Fitting a minibinder to the hydrogenase assembly chaperone HybE

This site on HybE, from a Rhodocyclales bacterium, poses a mixed chemical problem. A greasy patch of helix and strand lies among charged side chains and exposed backbone, and a 77-residue helical binder must cover it without stranding polar groups away from water.

Target sequence: MAVRIFAQDPSPQVEQAFRRIEAERMAGLPFCNAALRVEAVGFSLHDDQWLGALVTPWTLNLLLLPARAETWIGAPEGRRLMIAYPAGEFAFLGGEEEEIGEYLACPLFAAMAQFDDQQTARLTAHASLIALLQGSAVPAHDPGKVESPSRRRLFVPGS

Starting binder: QRRIREEEEEEEDEELVEQYIRLLALIIRVVAEIYSDGNGENNEVYERIIPILEKGKEEMKEKYRLRIDPKRRRRRQ

Here is the predicted structure of the unmutated complex.
């Protein structure tokens, strides 16, 4: 399995991969919402991983992509990795695409018919990231400013 | 042997569904906190997002309820 390390926001490569999937596998299927487009939303670094959301005509997922090889923990195909966030523990499924290598995906919406347009899907994706990272905790300052990942507690397997 | 494994899978699915329902409730709270004060374009999007999230939450609760009561799964209407 190939691991690609992203020193910069991986949004362009994520969008390229899923636009290819849309063109090759999903186009014309009746469950695809024609009002929506592939769009990566809110990718930023958390605990040496790129966390963001992906809007597509058929799903809304949270994605994790590698920022450093030394800290990347992937999931084998057909397996899930439970990752703890302030909002709770969520199952992430392993995936791999040519443009982005290995990634982890947590499905939030398995159908997108209820979204009327791209703006509502995009803002839902943004709100999902905020909710995941805040949980019941309330940040003391603007979430758009630099928030050090080292202030988050990590649950390390092996304790 | 096989029945025990199936029951364990159903319990794991119920926990995952509960986690997603809780996340949806938190998302609704975030939307309300950030966008509810009626400032311009954000207010219009807030008014559209809340029904979408509430519908998603209700659909998740319905799927969960159907798995608990198999007899209702045959014909609901």
């Amino acid at each position: 399995m190939a691991v690609r390390i992203f020193a910069q926001d991986p949004s362009p490569q994520v969008e390229q991969a899923f636009r290819r999937i849309e063109a090759e596998r999903m186009a014309g299927l009746p469950f695809c919402n024609a009002a929506l487009r592939v769009e990566a939303v809110g990718f930023s670094l958390h605990d040496d991983q790129w966390l963001g959301a992906l809007v597509t005509p058929w799903t809304l997922n949270l994605l994790l992509l590698p920022a450093r090889a030394e800290t990347w923990i992937g999931a084998p195909e057909g397996r899930r990795l439970m990752i703890a966030y302030p909002a709770g523990e969520f199952a992430f499924l392993g995936g791999e695409e040519e443009e982005i290598g290995e990634y982890l995906a947590c499905p939030l919406f398995a159908a997108m018919a209820q979204f009327d347009d791209q703006q509502t899907a995009r803002l839902t994706a943004h709100a999902s990231l905020i909710a995941l990272l805040q949980g019941s905790a309330v940040p003391a300052h603007d979430p758009g400013k630099v928030e050090s990942p080292s202030r988050r507690r990590l649950f390390v397997p092996g304790s | 042997q096989r029945r025990i494994r199936e029951e364990e899978e159903e319990e794991e699915d119920e926990e995952l569904v509960e986690q997603y329902i809780r996340l949806l409730a938190l998302i609704i709270r975030v939307v309300a906190e950030i966008y509810s004060d009626g400032n311009g374009e954000n207010n219009e999007v807030y008014e559209r997002i809340i029904p979408i999230l509430e519908k998603g939450k209700e659909e998740m609760k319905e799927k969960y309820r159907l798995r608990i009561d198999p007899k209702r799964r045959r014909r609901r209407q």

All structures here, and all judgments of whether binding rises, falls or holds, are computed rather than measured. Each step edits the parent sequence, the best design so far, and is compared with it. Edited residues are always the binder's, and the partners they touch are the target's.

Q: What is the verdict on L26->H, I34->L and R48->Y: help, hindrance or neither?

A: A large predicted hindrance, with no reliable placement of the binder. In the parent, L26 rests on A87 and G135, I34 grazes I130, and R48 forms a salt bridge with D117. Histidine adds polarity and tyrosine removes charge, so either may contribute.

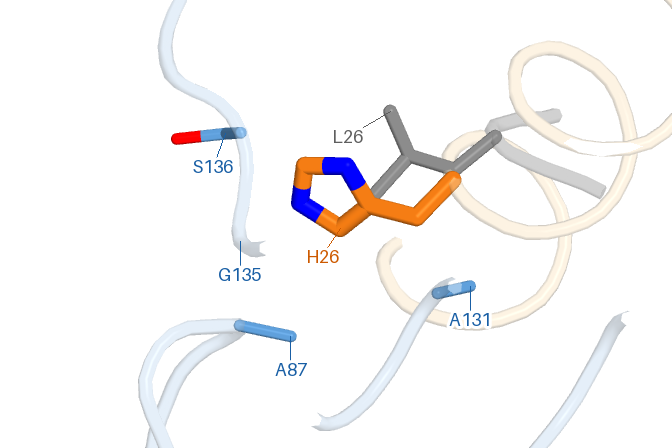
L26->H near target A87, A131, G135 and S136, with the old side chain gray, the new one orange and target residues blue. These views use one predicted model apiece and draw its polar contacts as dashes; the description keeps to bonds found in a majority of the models.

Q: Are R22->K, L23->I, I34->Q and R48->V harmful or helpful?

A: Very harmful, the prediction says, and no clear pose emerges. R22 has no steady partner, but L23 lies against F90 and A131, where isoleucine's earlier branch may fit poorly. Valine also cannot keep R48's salt bridge.

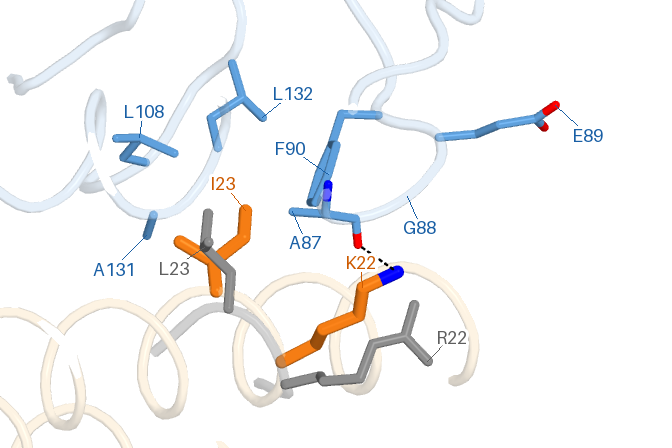
L23->I and R22->K near target E89, F90, A131 and L132.

Q: Could E12->K, L16->F, R48->T and E59->G cost the binder some grip?

A: Yes, the modelled grip loosens greatly, leaving the pose uncertain. Besides the lost charge at 48, lysine puts a positive charge near the target's R80, phenylalanine may crowd L16's place on A91, and glycine tends to weaken helices. These effects cannot be separated.

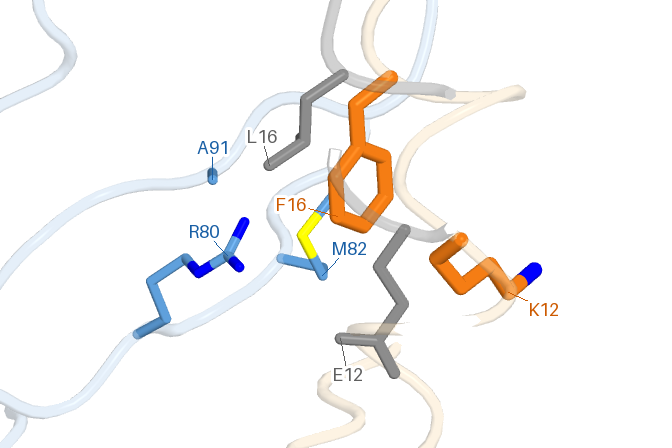
L16->F and E12->K near target R80, M82 and A91.

Q: How would you judge E12->A, I27->L, I49->L and L53->I?

A: A major hindrance to predicted binding, with no dependable pose. I27 sits on A127, S128 and A131, and I49 on T120 and L123, while E12 and L53 only brush the target. Exchanging leucine and isoleucine preserves greasiness, so shape may matter here.

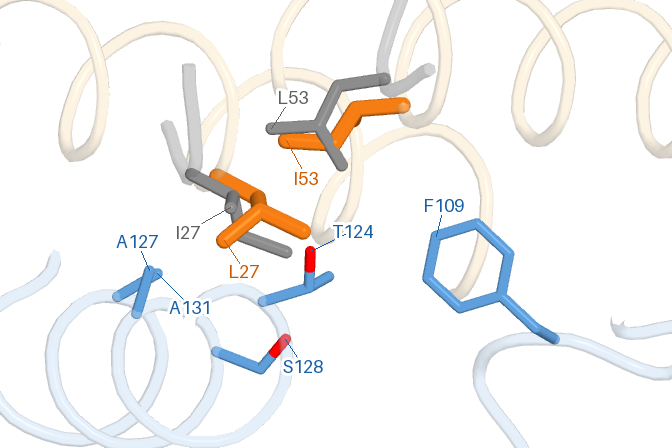
I27->L and L53->I near target F109, T124, A127, S128 and A131.

Q: Do Y20->W, L23->M, V45->I and R48->Y harm or help?

A: They are predicted to harm, and the binder finds no settled position. Y20 and L23 share F90, and V45 touches L123. Larger or longer replacements might disturb this packing, though losing R48 could suffice.

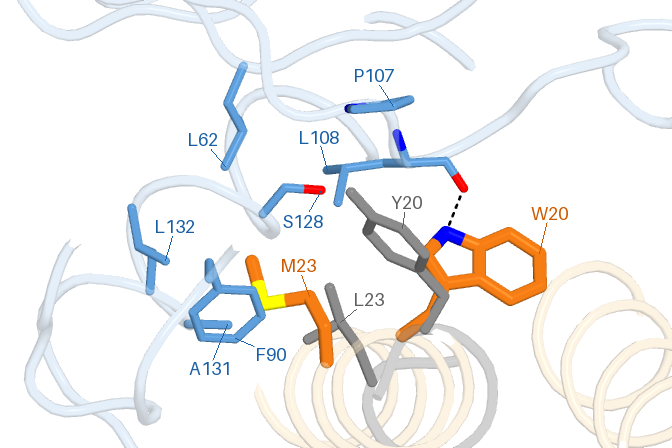
L23->M and Y20->W near target F90, P107, L108 and A131.

Q: Could R22->I, R29->Y, R48->Q and E59->Y loosen the hold?

A: Yes, the computed hold weakens sharply and the pose is unresolved. Of the original residues, only R48 has a firm contact. Glutamine can hydrogen-bond but lacks its charge, making that edit a plausible cause.

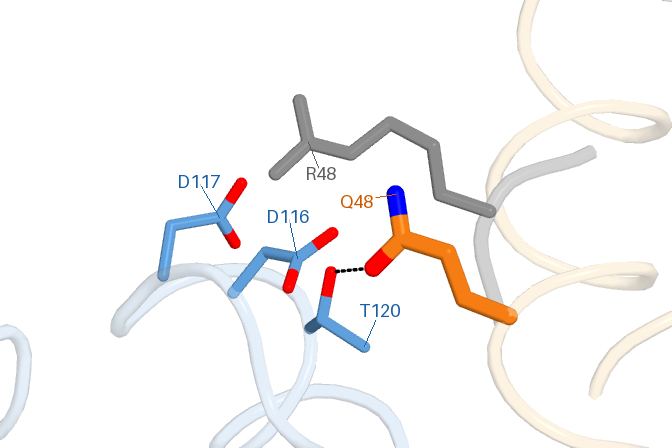
R48->Q near target D116, D117 and T120.

Q: What is your verdict on Q19->L, I27->E and I34->L?

A: A severe predicted hindrance, without a trustworthy pose. Leucine cannot make Q19's hydrogen bond to the E89 backbone. Perhaps more costly, glutamate brings a charge where I27 covers A127, S128 and A131, with no positive partner among them.

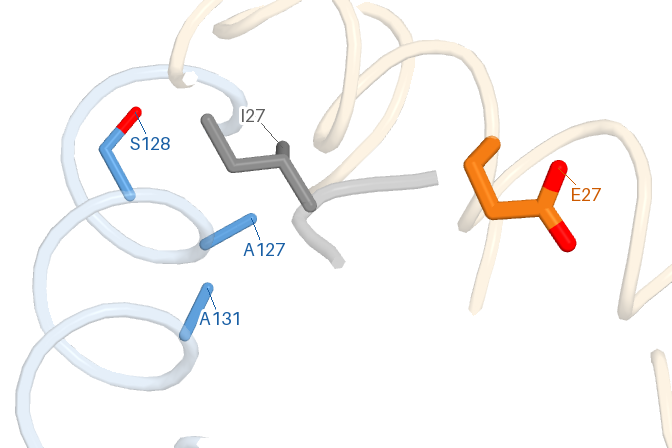
I27->E, laid onto the earlier design's pose, near target A127, S128 and A131.

Q: Is R48->Y alone harmful or helpful?

A: Harmful, as modelled, and no convincing pose remains. Arginine pairs with D117 and leans on T120, whereas tyrosine offers this acidic loop no countercharge. This isolated edit suggests that losing the charge contributes to the earlier declines involving position 48.

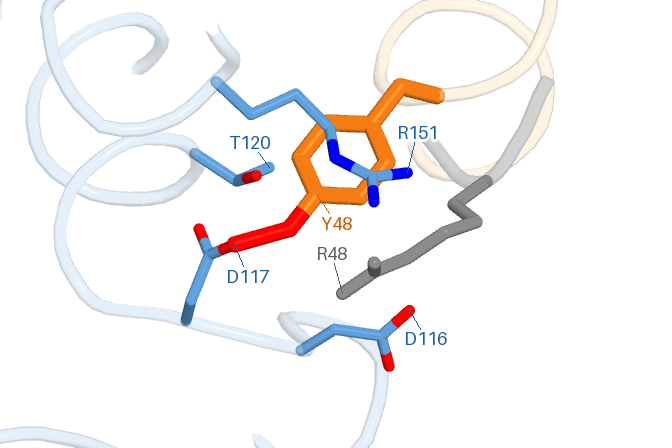
R48->Y near target D116, D117 and T120.

Q: Could G56->R cost the binder some grip?

A: No, the predicted grip tightens. Glycine on the second helix scarcely reaches Q114, while arginine hydrogen-bonds to the L108 backbone and lies against F109. Its long stem and polar tip seem suited to an aromatic ring beside exposed backbone. G56->R joins the parent sequence.

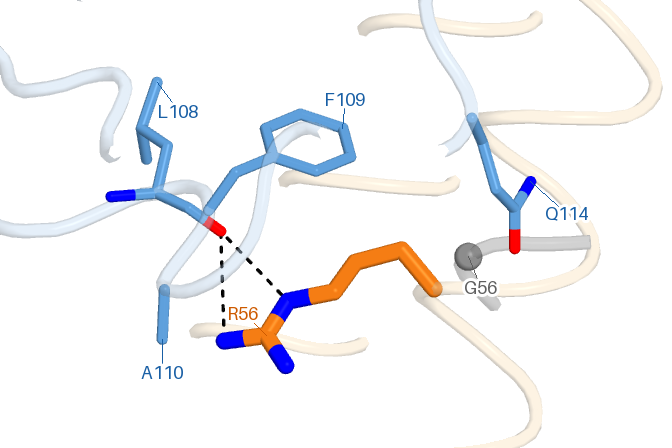
G56->R near target L108, F109, A110 and Q114.

Q: Are I4->L, E12->Q, L26->F and E33->N a help, a hindrance or neither?

A: Neither, really, in the prediction. The pose shifts: F26 adds A131 to leucine's partners, Q12 hydrogen-bonds to R80, and N33 to H141 and the P139 backbone. The binder's D13 pairs with R80 and its R29 reaches V138, while position 4 loses L81. The added contacts bring no clear gain, and the parent stays.

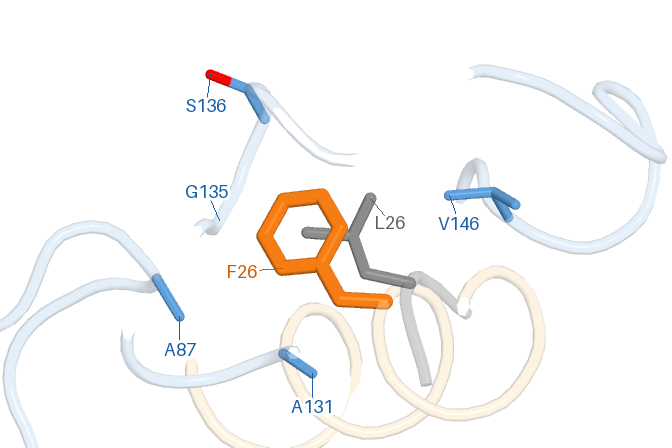
L26->F near target A87, A131, G135 and S136, with the old binder laid onto the new pose.

Q: Are R3->E, I34->E and I52->K harmful or helpful?

A: Apparently neither for computed binding. Positions 3 and 34 are marginal to the interface. In a shifted pose, K52 gives up isoleucine's packing on F109 and F115 but gains a salt bridge with D116, possibly an even trade. The parent is unchanged.

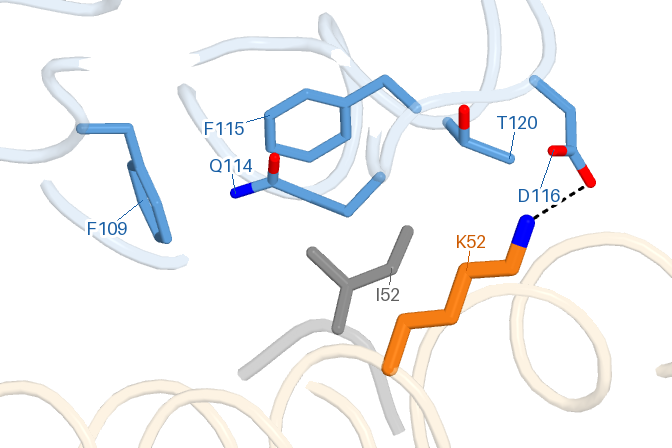
I52->K near target F109, Q114, F115 and D116.

Q: Might Q1->E, L16->I and D37->E weaken the grip?

A: No, it is expected to strengthen. As the pose shifts, I16 keeps A91 and exchanges F90 for R80 and M82, and the binder's D13 pairs with R80. E1 has no steady partner and E37 just skims F155. A better fit against the strands is plausible, but no edit is isolated. All three carry forward.

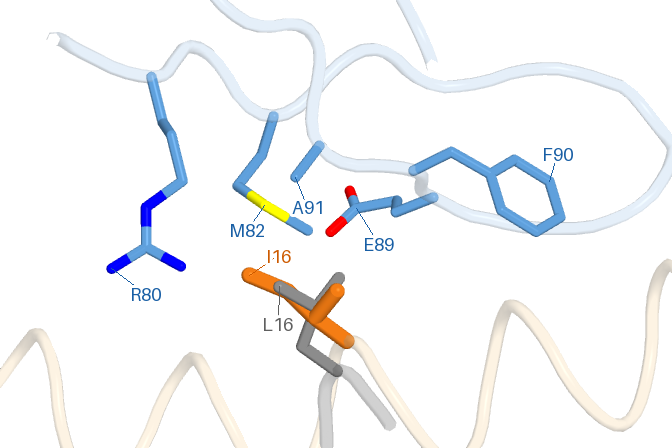
L16->I near target R80, M82, F90 and A91.

Q: How would you judge E59->A?

A: Neither help nor hindrance, by prediction. Only a faint touch on Q114 disappears at this position, suggesting the glutamate contributes little. Elsewhere, the binder's Y20 moves from F90, A91 and C106 to L108. The edit is not kept.

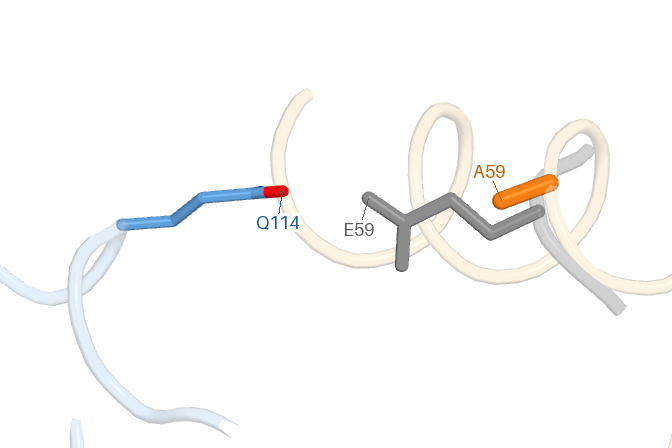
E59->A near target Q114.

Q: Does Q19->A harm or help?

A: Neither, as modelled. Glutamine's early hydrogen bond to E89 is already absent in this parent, and alanine still touches F90, so a methyl group seems enough. The binder's Y20 again turns to L108. The parent stays.

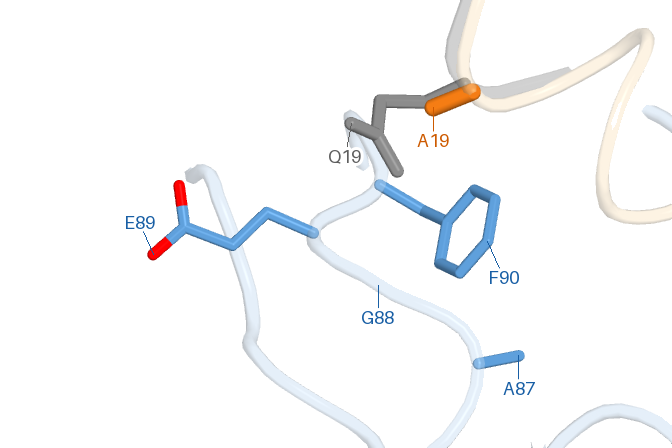
Q19->A near target E89 and F90.

Q: Could Q19->A, Y20->K, Y35->K and R48->K together cost some grip?

A: No, the predicted grip improves, in a shifted pose. K20 replaces tyrosine's packing on F90 and C106, and its bond to the A91 backbone, with a hydrogen bond to the P107 backbone. K48 loses a hydrogen bond to T120 but keeps the parent's salt bridges with D116 and D117, suggesting that charge matters more than arginine itself. A19 stays on F90, and position 35 has no steady partner. Q19->A alone is neutral, so the gain probably involves the lysines, though none is tested separately. All four carry forward.

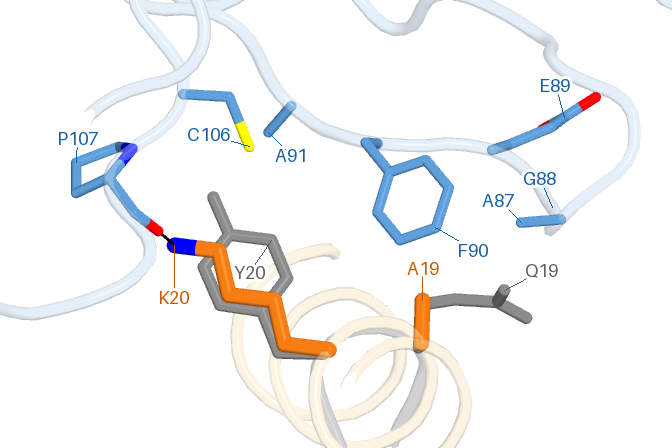
Y20->K and Q19->A near target F90, A91, C106 and P107.

Q: What is the verdict on E12->L, I49->M and L53->S?

A: A predicted hindrance. L12 still only grazes R80, and M49 keeps L123 and T124, but serine largely gives up L53's packing on F109. The pose shifts, and the binder's I27 loses A131, although its L23 and L24 gain L108 and F109. Shrinking position 53 is a plausible but unisolated cause. The parent stays.

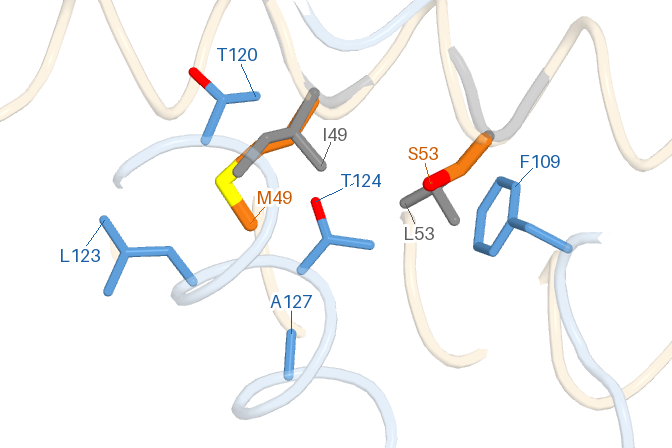
I49->M and L53->S near target F109, L123 and T124.

The best design carries Q1->E, L16->I, Q19->A, Y20->K, Y35->K, D37->E, R48->K and G56->R. It has a confidently modelled interface and is predicted to bind far better than the start.

Final binder: ERRIREEEEEEEDEEIVEAKIRLLALIIRVVAEIKSEGNGENNEVYEKIIPILEKRKEEMKEKYRLRIDPKRRRRRQ

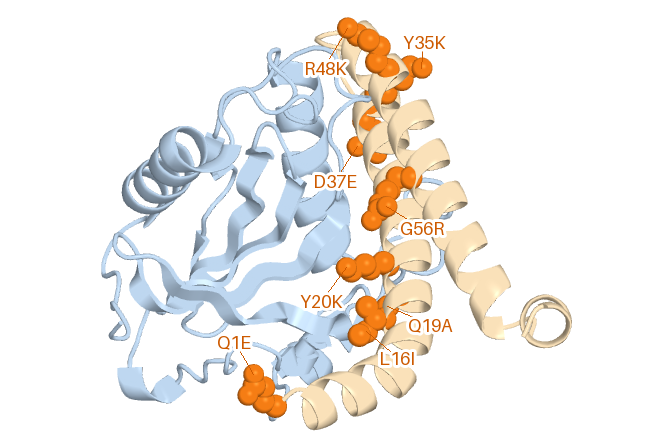
The final complex, with the target pale blue, the binder pale orange and side chains that differ from the start as orange spheres.

Q: What does this target want from a binder?

A: The predictions favor a nonpolar face with polar contacts around it. On the binder's first helix, I16 covers target M82 and A91, a small residue suffices at 19, and L23, L26, I27 and V30 span target F90 and the stretch from A127 to S136. On the second, V45, Y46 and I49 cover target L123, while I52 and L53 meet F109.

Around that face, the predictions favor a positive charge at 48 for target D116 and D117, and arginine at 56 for the L108 backbone and F109. The best model also has binder K20 bonding to the P107 backbone and binder D13 paired with R80. The clearest thing to avoid is an uncharged residue at 48. Combined edits also caution against charge at 27, a small polar residue at 53, and assuming that leucine and isoleucine are interchangeable.